The target was a bacterial DUF4440 domain-containing protein, and the sequence used may cover just one domain of it. The site in question was made up mostly of strands, together with nearby loops and a helical stretch.

Target sequence: MNTSDLELAIAKEEKLLEAMQTNNIELLDRLLHDELLFHTPDGQTVTKAMDLNNYRSGHVNWRTLTPSDRMIHQIGDNIIVAVTVEIQGNYFGQEINGKFRYLRVWKQFHDDWKVIAGSVVVISST

The binder was a 73-residue helical minibinder that began as: NRLLRRLIRRMKRAIERLQVTITTLIFALGFRIQMLGDGDKEEIEDIRAAKDGLQAAKKRGQRLLRELEELEQ

This is the structural model for those sequences.
Amino acid sequence: MNTSDLELAIAKEEKLLEAMQTNNIELLDRLLHDELLFHTPDGQTVTKAMDLNNYRSGHVNWRTLTPSDRMIHQIGDNIIVAVTVEIQGNYFGQEINGKFRYLRVWKQFHDDWKVIAGSVVVISST
Amino acid sequence: NRLLRRLIRRMKRAIERLQVTITTLIFALGFRIQMLGDGDKEEIEDIRAAKDGLQAAKKRGQRLLRELEELEQ
């Protein structure tokens, strides 16, 4: 993977975290592919529409999102990202203070990259 | 005592794993309530009660972790 593609992947990942932290539905809509499938920590499958509805609800409030231990692999027109995110926030009334390990697949569509698949697991929670 | 400290660390790790499991279940129940919308109000209230019980268990685990940390000192 060349340096410009790596820098682009990191920039896209940072934009995604910004969109999540600010509940920016328009930016999420642009970054997420319409056919996205995402696994929640308990193994349920969420579509893009469900994910956007969760953010629209006002019940998902990520106050801080701090990434670490990022691994990025490019496989053709796909970029696979593994990243740990330390989260302080509120999720449907539950205070969340913990570390979550995300796996995301970004795919190139013309001049833009979109998330097409992902999953998250809980690594630690206080 | 080295053996006692080692036992306390093992107990803390077990509780930390339980906290992870409880948090995962809280996410699952929150997701299920969202999927039900304004459908079956009795089912939603049952799920909320279960979620409240899990939150209480999580707080209990947090207290136990603090007590174990004090014993290490």
């Amino acid at each position: 993977m060349n340096t410009s593609d790596l820098e682009l992947a990191i920039a896209k990942e940072e934009k995604l975290l910004e969109a999540m932290q600010t509940n920016n539905i328009e930016l999420l809509d642009r970054l997420l592919h319409d056919e996205l499938l995402f696994h929640t920590p308990d193994g349920q499958t969420v579509t893009k529409a469900m994910d956007l509805n969760n953010y629209r609800s006002g019940h998902v409030n990520w106050r801080t999102l701090t990434p670490s231990d990022r691994m990025i692999h490019q496989i053709g027109d796909n970029i696979i990202v593994a990243v740990t995110v330390e989260i302080q926030g509120n999720y449907f009334g539950q205070e969340i203070n913990g570390k979550f390990r995300y796996l995301r697949v970004w795919k190139q569509f013309h001049d833009d990259w979109k998330v097409i698949a992902g999953s998250v697991v809980v690594i630690s929670s206080t | 005592n080295r053996l006692l400290r080692r036992l306390i660390r093992r107990m803390k790790r077990a509780i930390e794993r339980l906290q992870v499991t409880i948090t995962t279940l809280i996410f699952a129940l929150g997701f299920r309530i969202q999927m039900l919308g304004d459908g079956d109000k009795e089912e939603i209230e049952d799920i909320r009660a279960a979620k409240d019980g899990l939150q209480a268990a999580k707080k209990r685990g947090q207290r136990l972790l603090r007590e174990l940390e004090e014993l290490e000192q």

All structures and binding effects below were computed, and it would take experiments to confirm them. In each round, replacements were made in the template, meaning the best design so far, and judged against it.

## Round 1: positions 6 and 58

Changing the binder's Arg6 to Ile and Lys58 to Asn raised predicted affinity. The starting design had no reliable placement on the target. Afterwards, Asn58 in helix 2 rested against target Thr126, while Ile6 in helix 1 made no lasting contact. That suggested a more direct role for Asn58, but neither replacement was tested alone. Both went into the template.

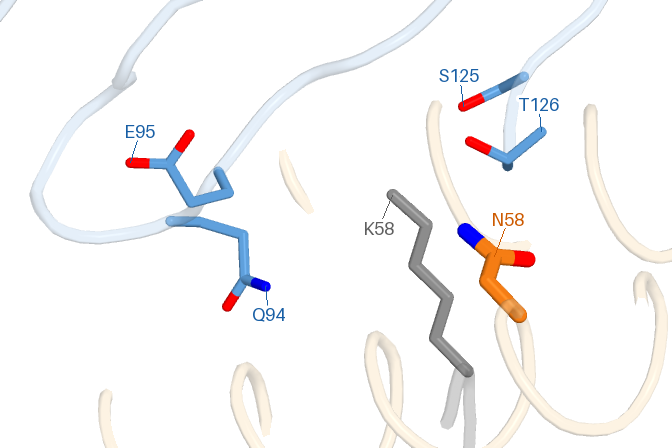
Lys58 to Asn near target Gln94, Glu95, Ser125 and Thr126, with the old side chain gray, the new one orange and target residues blue. These views use one predicted model apiece and draw its polar contacts as dashes; some don't hold up in repeat predictions, and the text doesn't count them.

## Round 2: positions 52 and 62

With Asp52 to Asn and Gln62 to Glu, the design ranked worse. On the template's helix 2, Asp52 grazed target Gln94 and Gln62 lay against target Thr126. The variant could not be placed with confidence. Both replacements altered charge while roughly preserving shape, so moving a negative charge along the helix may have been the problem.

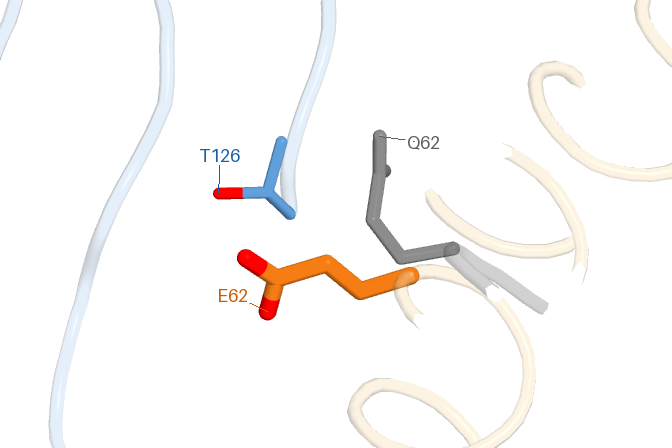
Gln62 to Glu beside target Thr126.

## Round 3: position 26

Ile26 to Leu was predicted to destabilize the complex. Ile26, in helix 1, had packed against target Gln94, and with leucine the binding mode became uncertain. The two side chains are equally large and both hydrophobic, so the fit probably depended on where the side chain branched.

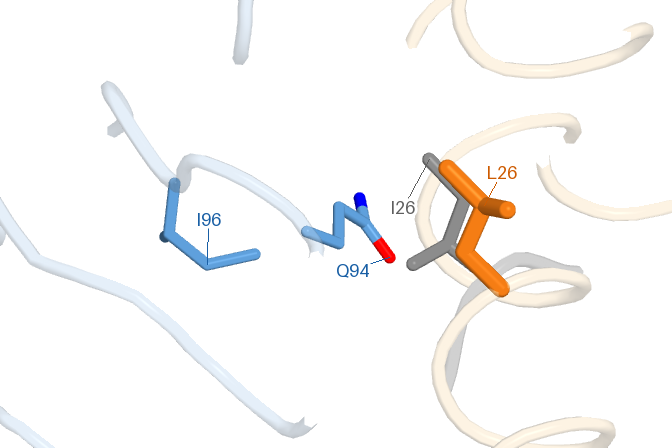
Ile26 to Leu with target Gln94 and Ile96.

## Round 4: positions 16 and 34

Glu16 to Gln plus Gln34 to Met left predicted affinity about level, and the template was retained. Both positions lay in helix 1, but residue 16 had no persistent target contact in either form. Gln34 had hydrogen-bonded to target Asn54 and leaned on target Phe92, whereas Met34 simply packed against Asn54. That packing may have offset the lost bond.

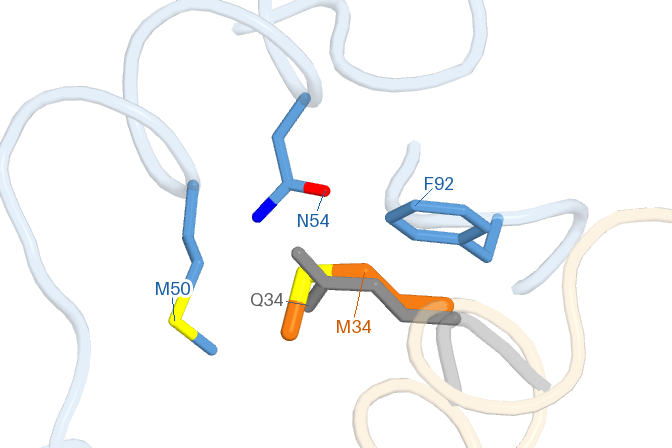
Gln34 to Met among target Met50, Asn54 and Phe92.

## Round 5: position 62

Predicted affinity fell when Gln62 to Glu was made alone. The neutral amide had sat against target Thr126, and the charged version yielded no dependable model of the complex. Thr126 ended the modelled target chain, so repulsion from its terminal carboxylate was one possible cause. This replacement could have accounted for round 2 without any effect from position 52.

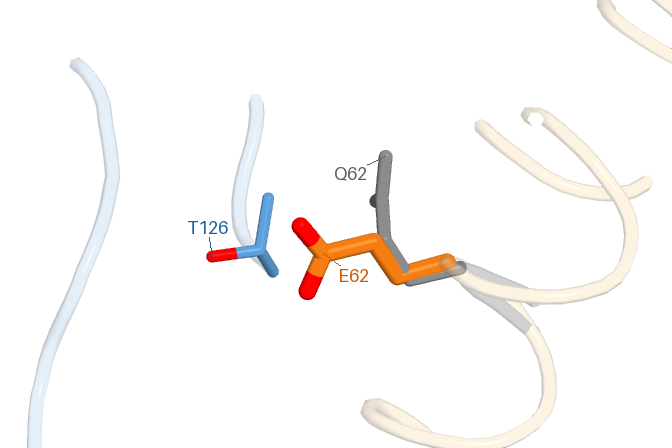
Gln62 to Glu next to target Thr126.

## Round 6: positions 27 and 52

The combination of Phe27 to Lys and Asp52 to Leu ranked far worse. Phe27, in helix 1, had nestled among target Pro41, Tyr91 and Phe100, while Asp52 only brushed target Gln94. No convincing bound arrangement remained. Putting a charge among those rings was the likelier cause, although the two effects were not separated.

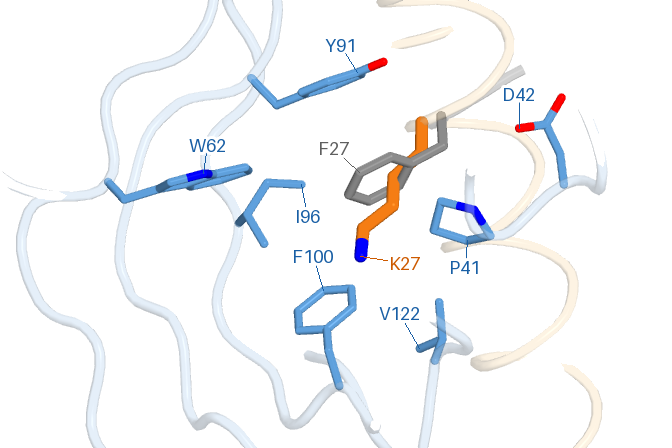
Phe27 to Lys, overlaid on the earlier design's pose, with target Pro41, Trp62, Tyr91, Ile96 and Phe100.

## Round 7: position 34

Gln34 to Lys lowered predicted affinity. The template's contacts with target Asn54 and Phe92 gave way to an uncertain placement. Glutamine's amide can both donate and accept hydrogen bonds, whereas lysine's charged tip only donates and is costly to strip of water, which may have suited this spot poorly.

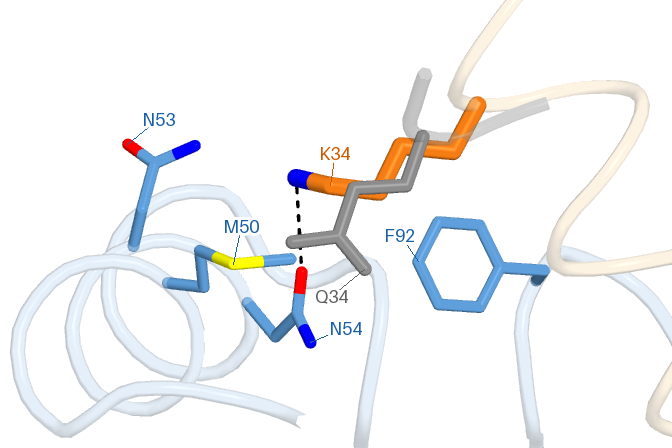
Gln34 to Lys with target Met50, Asn53, Asn54 and Phe92.

## Round 8: position 34

The Gln34 to Leu variant ranked worse, and its position on the target was unresolved. Leucine's side chain could not hydrogen-bond to target Asn54, but methionine had given up that bond without a net penalty in round 4. Shape seemed the better explanation, since leucine is shorter, branched and less adaptable.

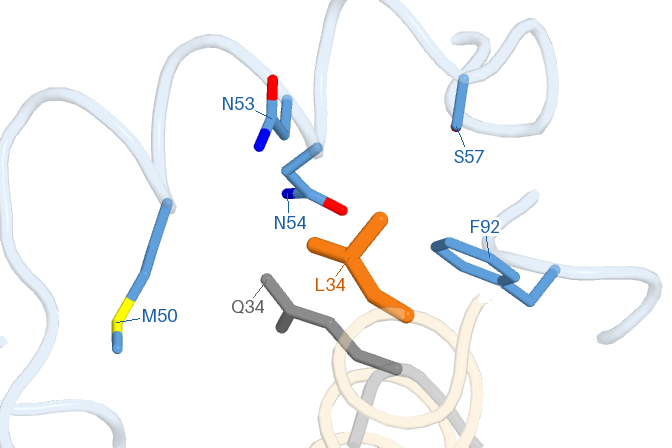
Gln34 to Leu near target Met50, Asn53, Asn54, Ser57 and Phe92.

## Round 9: positions 27 and 52

Together, Phe27 to Trp and Asp52 to His were predicted to destabilize the complex severely. The binder no longer settled into a credible pose. Tryptophan kept the aromatic character but may have been too bulky for the space between target Pro41, Tyr91 and Phe100. A contribution from position 52, previously in light contact with target Gln94, could not be excluded.

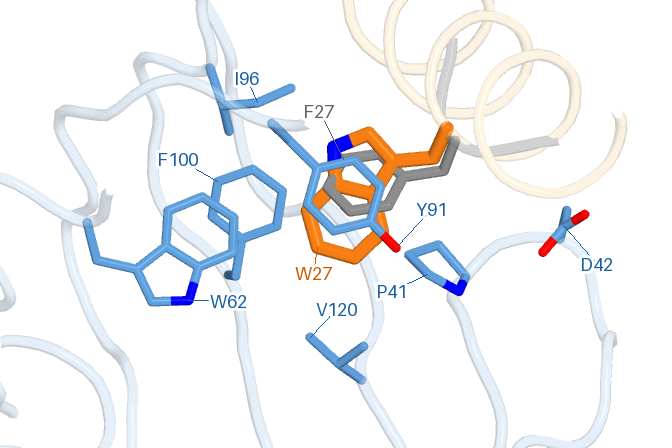
Phe27 to Trp among target Pro41, Trp62, Tyr91, Ile96 and Phe100.

## Round 10: position 34

Shortening Gln34 to Asn made predicted affinity fall and left the complex poorly defined. The amide was preserved, but with one methylene fewer it perhaps could not reach target Asn54 and Phe92. Taken together, the variants at this position pointed to a need for a long, uncharged side chain.

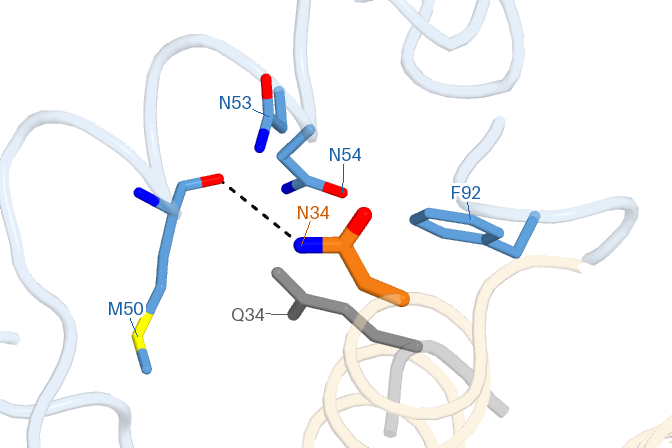
Gln34 to Asn alongside target Met50, Asn53, Asn54 and Phe92.

## Round 11: position 51

After Lys51 to Met, predicted affinity rose sharply. Lys51, in helix 2, had hydrogen-bonded to the backbone of target Tyr91 and Phe92 and packed against target Gln94. Met51 kept only the packing, but new hydrogen bonds appeared elsewhere, from the backbone of binder Phe27 to target Tyr91 and from binder Arg48 to the backbone of target Phe92. Meanwhile, binder Gln34 and Gln55 lost their packing against target Phe92 and Gln94, respectively.

Methionine plausibly offered similar reach without the cost of partly burying a charge, and let its neighbors settle differently. This design became the template.

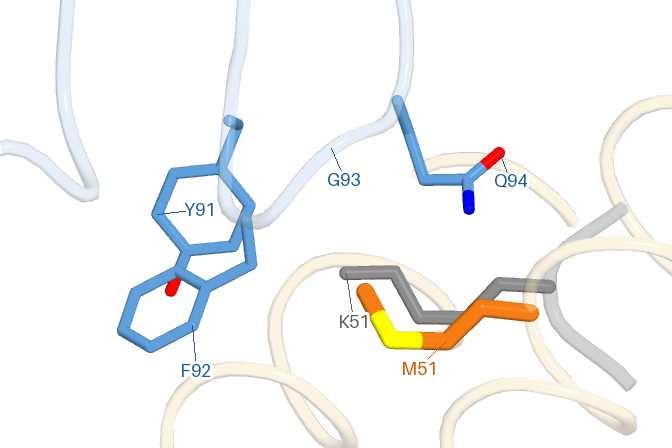
Lys51 to Met with target Tyr91, Phe92, Gly93 and Gln94.

## Round 12: positions 15 and 62

A variant carrying Ile15 to Val and Gln62 to Glu ranked about the same and was not adopted. Position 15, in helix 1, had no regular target contact before or after. Glu62 only skimmed target Thr126, where glutamine had packed. The penalty from round 5 did not recur, perhaps because the Met51 template relied less on this contact, though Val15 could also have played a part.

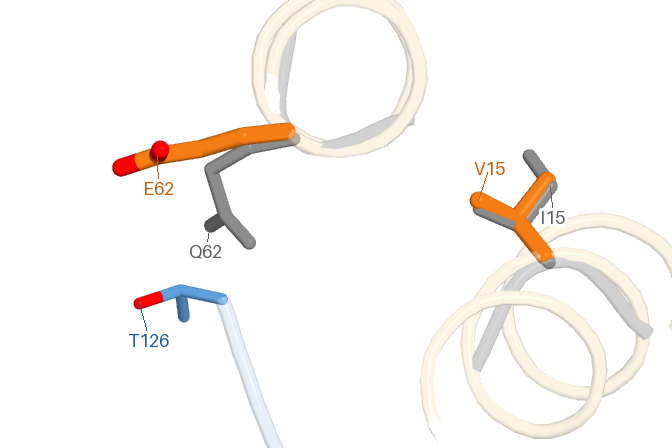
Gln62 to Glu and Ile15 to Val, shown with target Thr126.

## Round 13: position 55

Gln55 to Met made no appreciable difference to predicted affinity, so glutamine stayed. This helix 2 residue traded a hydrogen bond to the backbone of target Glu95 for packing against target Gln94. Binder Val20 also gained contact with target Ser124, and binder Ile26 with target Tyr91. The added packing apparently balanced the missing bond.

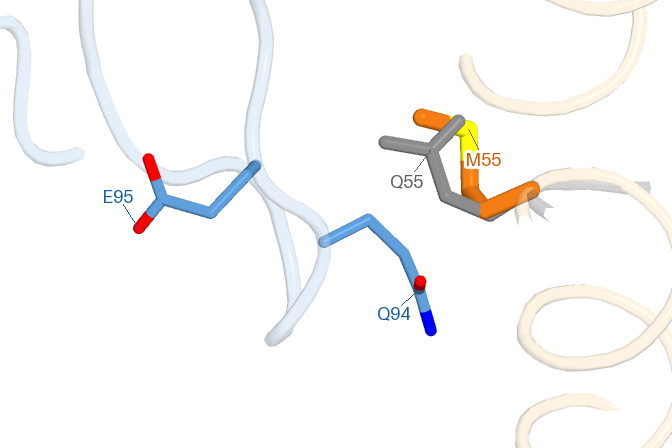
Gln55 to Met beside target Gln94 and Glu95.

## Round 14: position 27

Phe27 to His caused a steep fall in predicted affinity. In this template, the phenyl ring was surrounded by target Pro41, Trp62, Tyr91, Ile96 and Phe100, and the residue's backbone bonded to Tyr91. Histidine gave no trustworthy placement, probably because its smaller, polar ring matched this hydrophobic pocket poorly. As a lone replacement, it tied the loss directly to position 27.

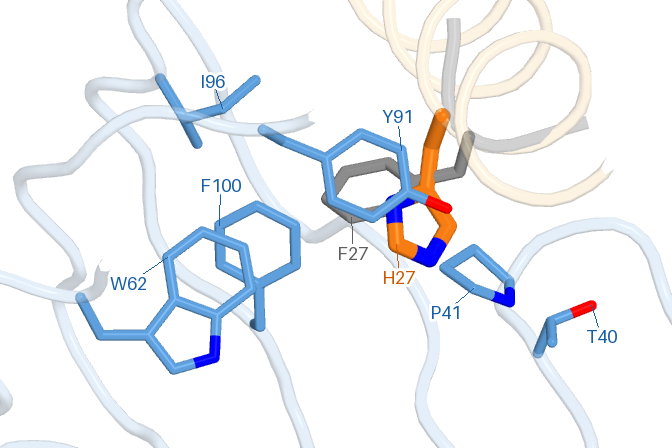
Phe27 to His, superimposed on the earlier design's pose, with target Pro41, Trp62, Tyr91, Ile96 and Phe100.

## Round 15: position 27

Phe27 to Glu was predicted to destabilize the complex greatly, and no clear binding mode emerged. Taking the ring's place beside target Trp62, Tyr91 and Phe100 would presumably have buried a carboxylate with no countercharge, while also sacrificing aromatic packing.

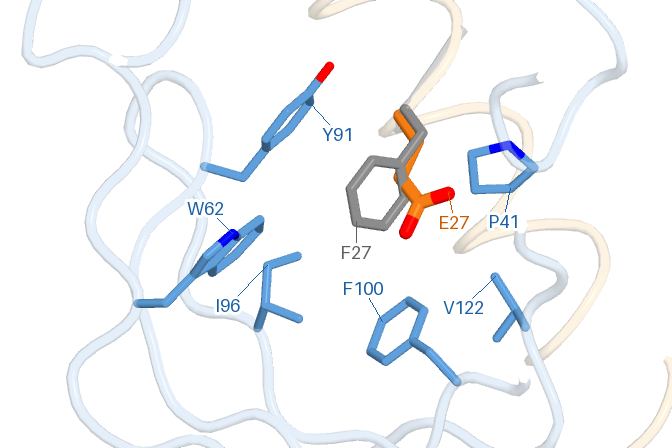
Phe27 to Glu, laid onto the earlier design's pose, with target Pro41, Trp62, Tyr91, Ile96 and Phe100.

## Round 16: positions 26 and 27

Pairing Ile26 to Lys with Phe27 to Ser produced a design that ranked far worse and could not be reliably positioned. Two adjacent hydrophobic side chains were gone, one from against target Gln94 and one from the pocket around target Tyr91. Serine was probably too small and polar to fill that pocket, but either replacement could have contributed.

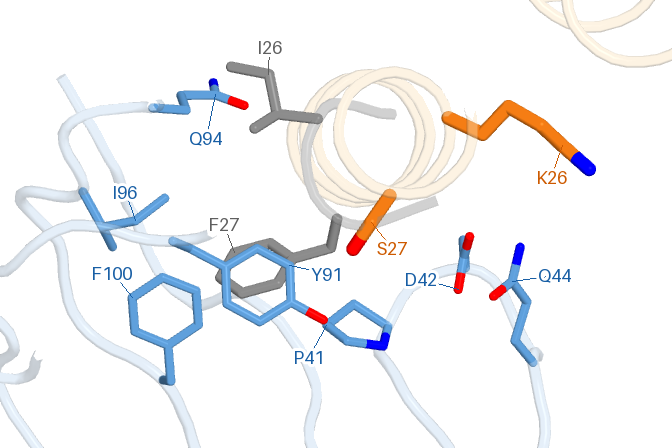
Phe27 to Ser and Ile26 to Lys near target Pro41, Tyr91, Gln94, Ile96 and Phe100.

## Round 17: positions 35 and 55

Met35 to Ile with Gln55 to Leu lowered predicted affinity. In helix 1, Met35 had packed against target Met50, which the shorter isoleucine scarcely reached. Leu55 lay against target Gln94 and Glu95 but lacked glutamine's bond to the Glu95 backbone. Losing that bond had been tolerated in round 13, so suspicion fell on Ile35 or on leucine's branched shape.

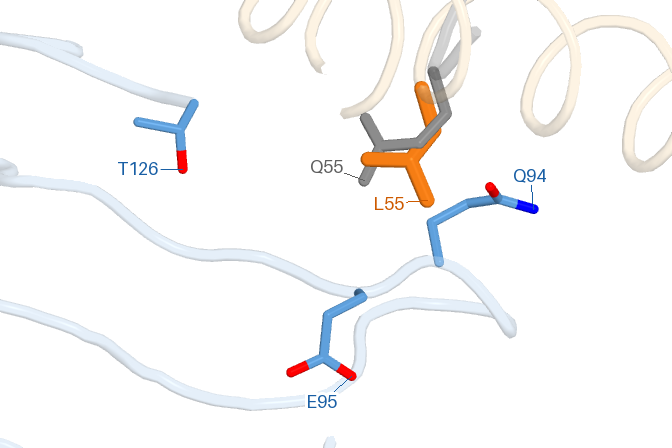
Gln55 to Leu with target Gln94, Glu95 and Thr126.

## The resulting design

The best design overall came from round 11. It carried Arg6 to Ile, Lys51 to Met and Lys58 to Asn, ranked far better than the start, and had a confidently predicted interface.

Final sequence: NRLLRILIRRMKRAIERLQVTITTLIFALGFRIQMLGDGDKEEIEDIRAAMDGLQAANKRGQRLLRELEELEQ

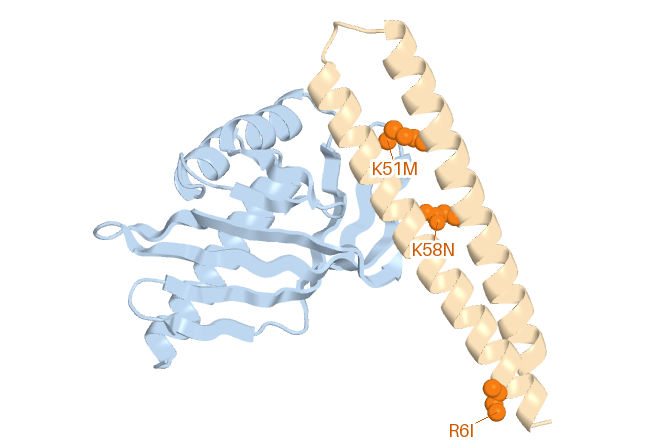
The whole final complex, with the target pale blue, the binder pale orange and side chains that differ from the start as orange spheres.

## What the predictions favored

Above all, the predictions favored phenylalanine at binder position 27, in the pocket formed by target Pro41, Trp62, Tyr91, Ile96 and Phe100. Against target Gln94, they preferred isoleucine over leucine at binder position 26 and, strongly, methionine over lysine at 51.

Binder position 34 called for a long, neutral side chain beside target Asn54, either glutamine or methionine, and position 55 accepted the same pair. Binder Met35 against target Met50 and binder Asn58 seemed worth keeping, though the evidence came only from paired replacements. Binder Asp52 hydrogen-bonded to target Gln94 in the final model but was never varied alone.

The choices to avoid were polar or charged residues at binder position 27, probably tryptophan there too, and shorter or positively charged side chains at 34. At position 62, neutral glutamine was safer than glutamate, which was tolerated only in the design that also carried Met51 and Val15.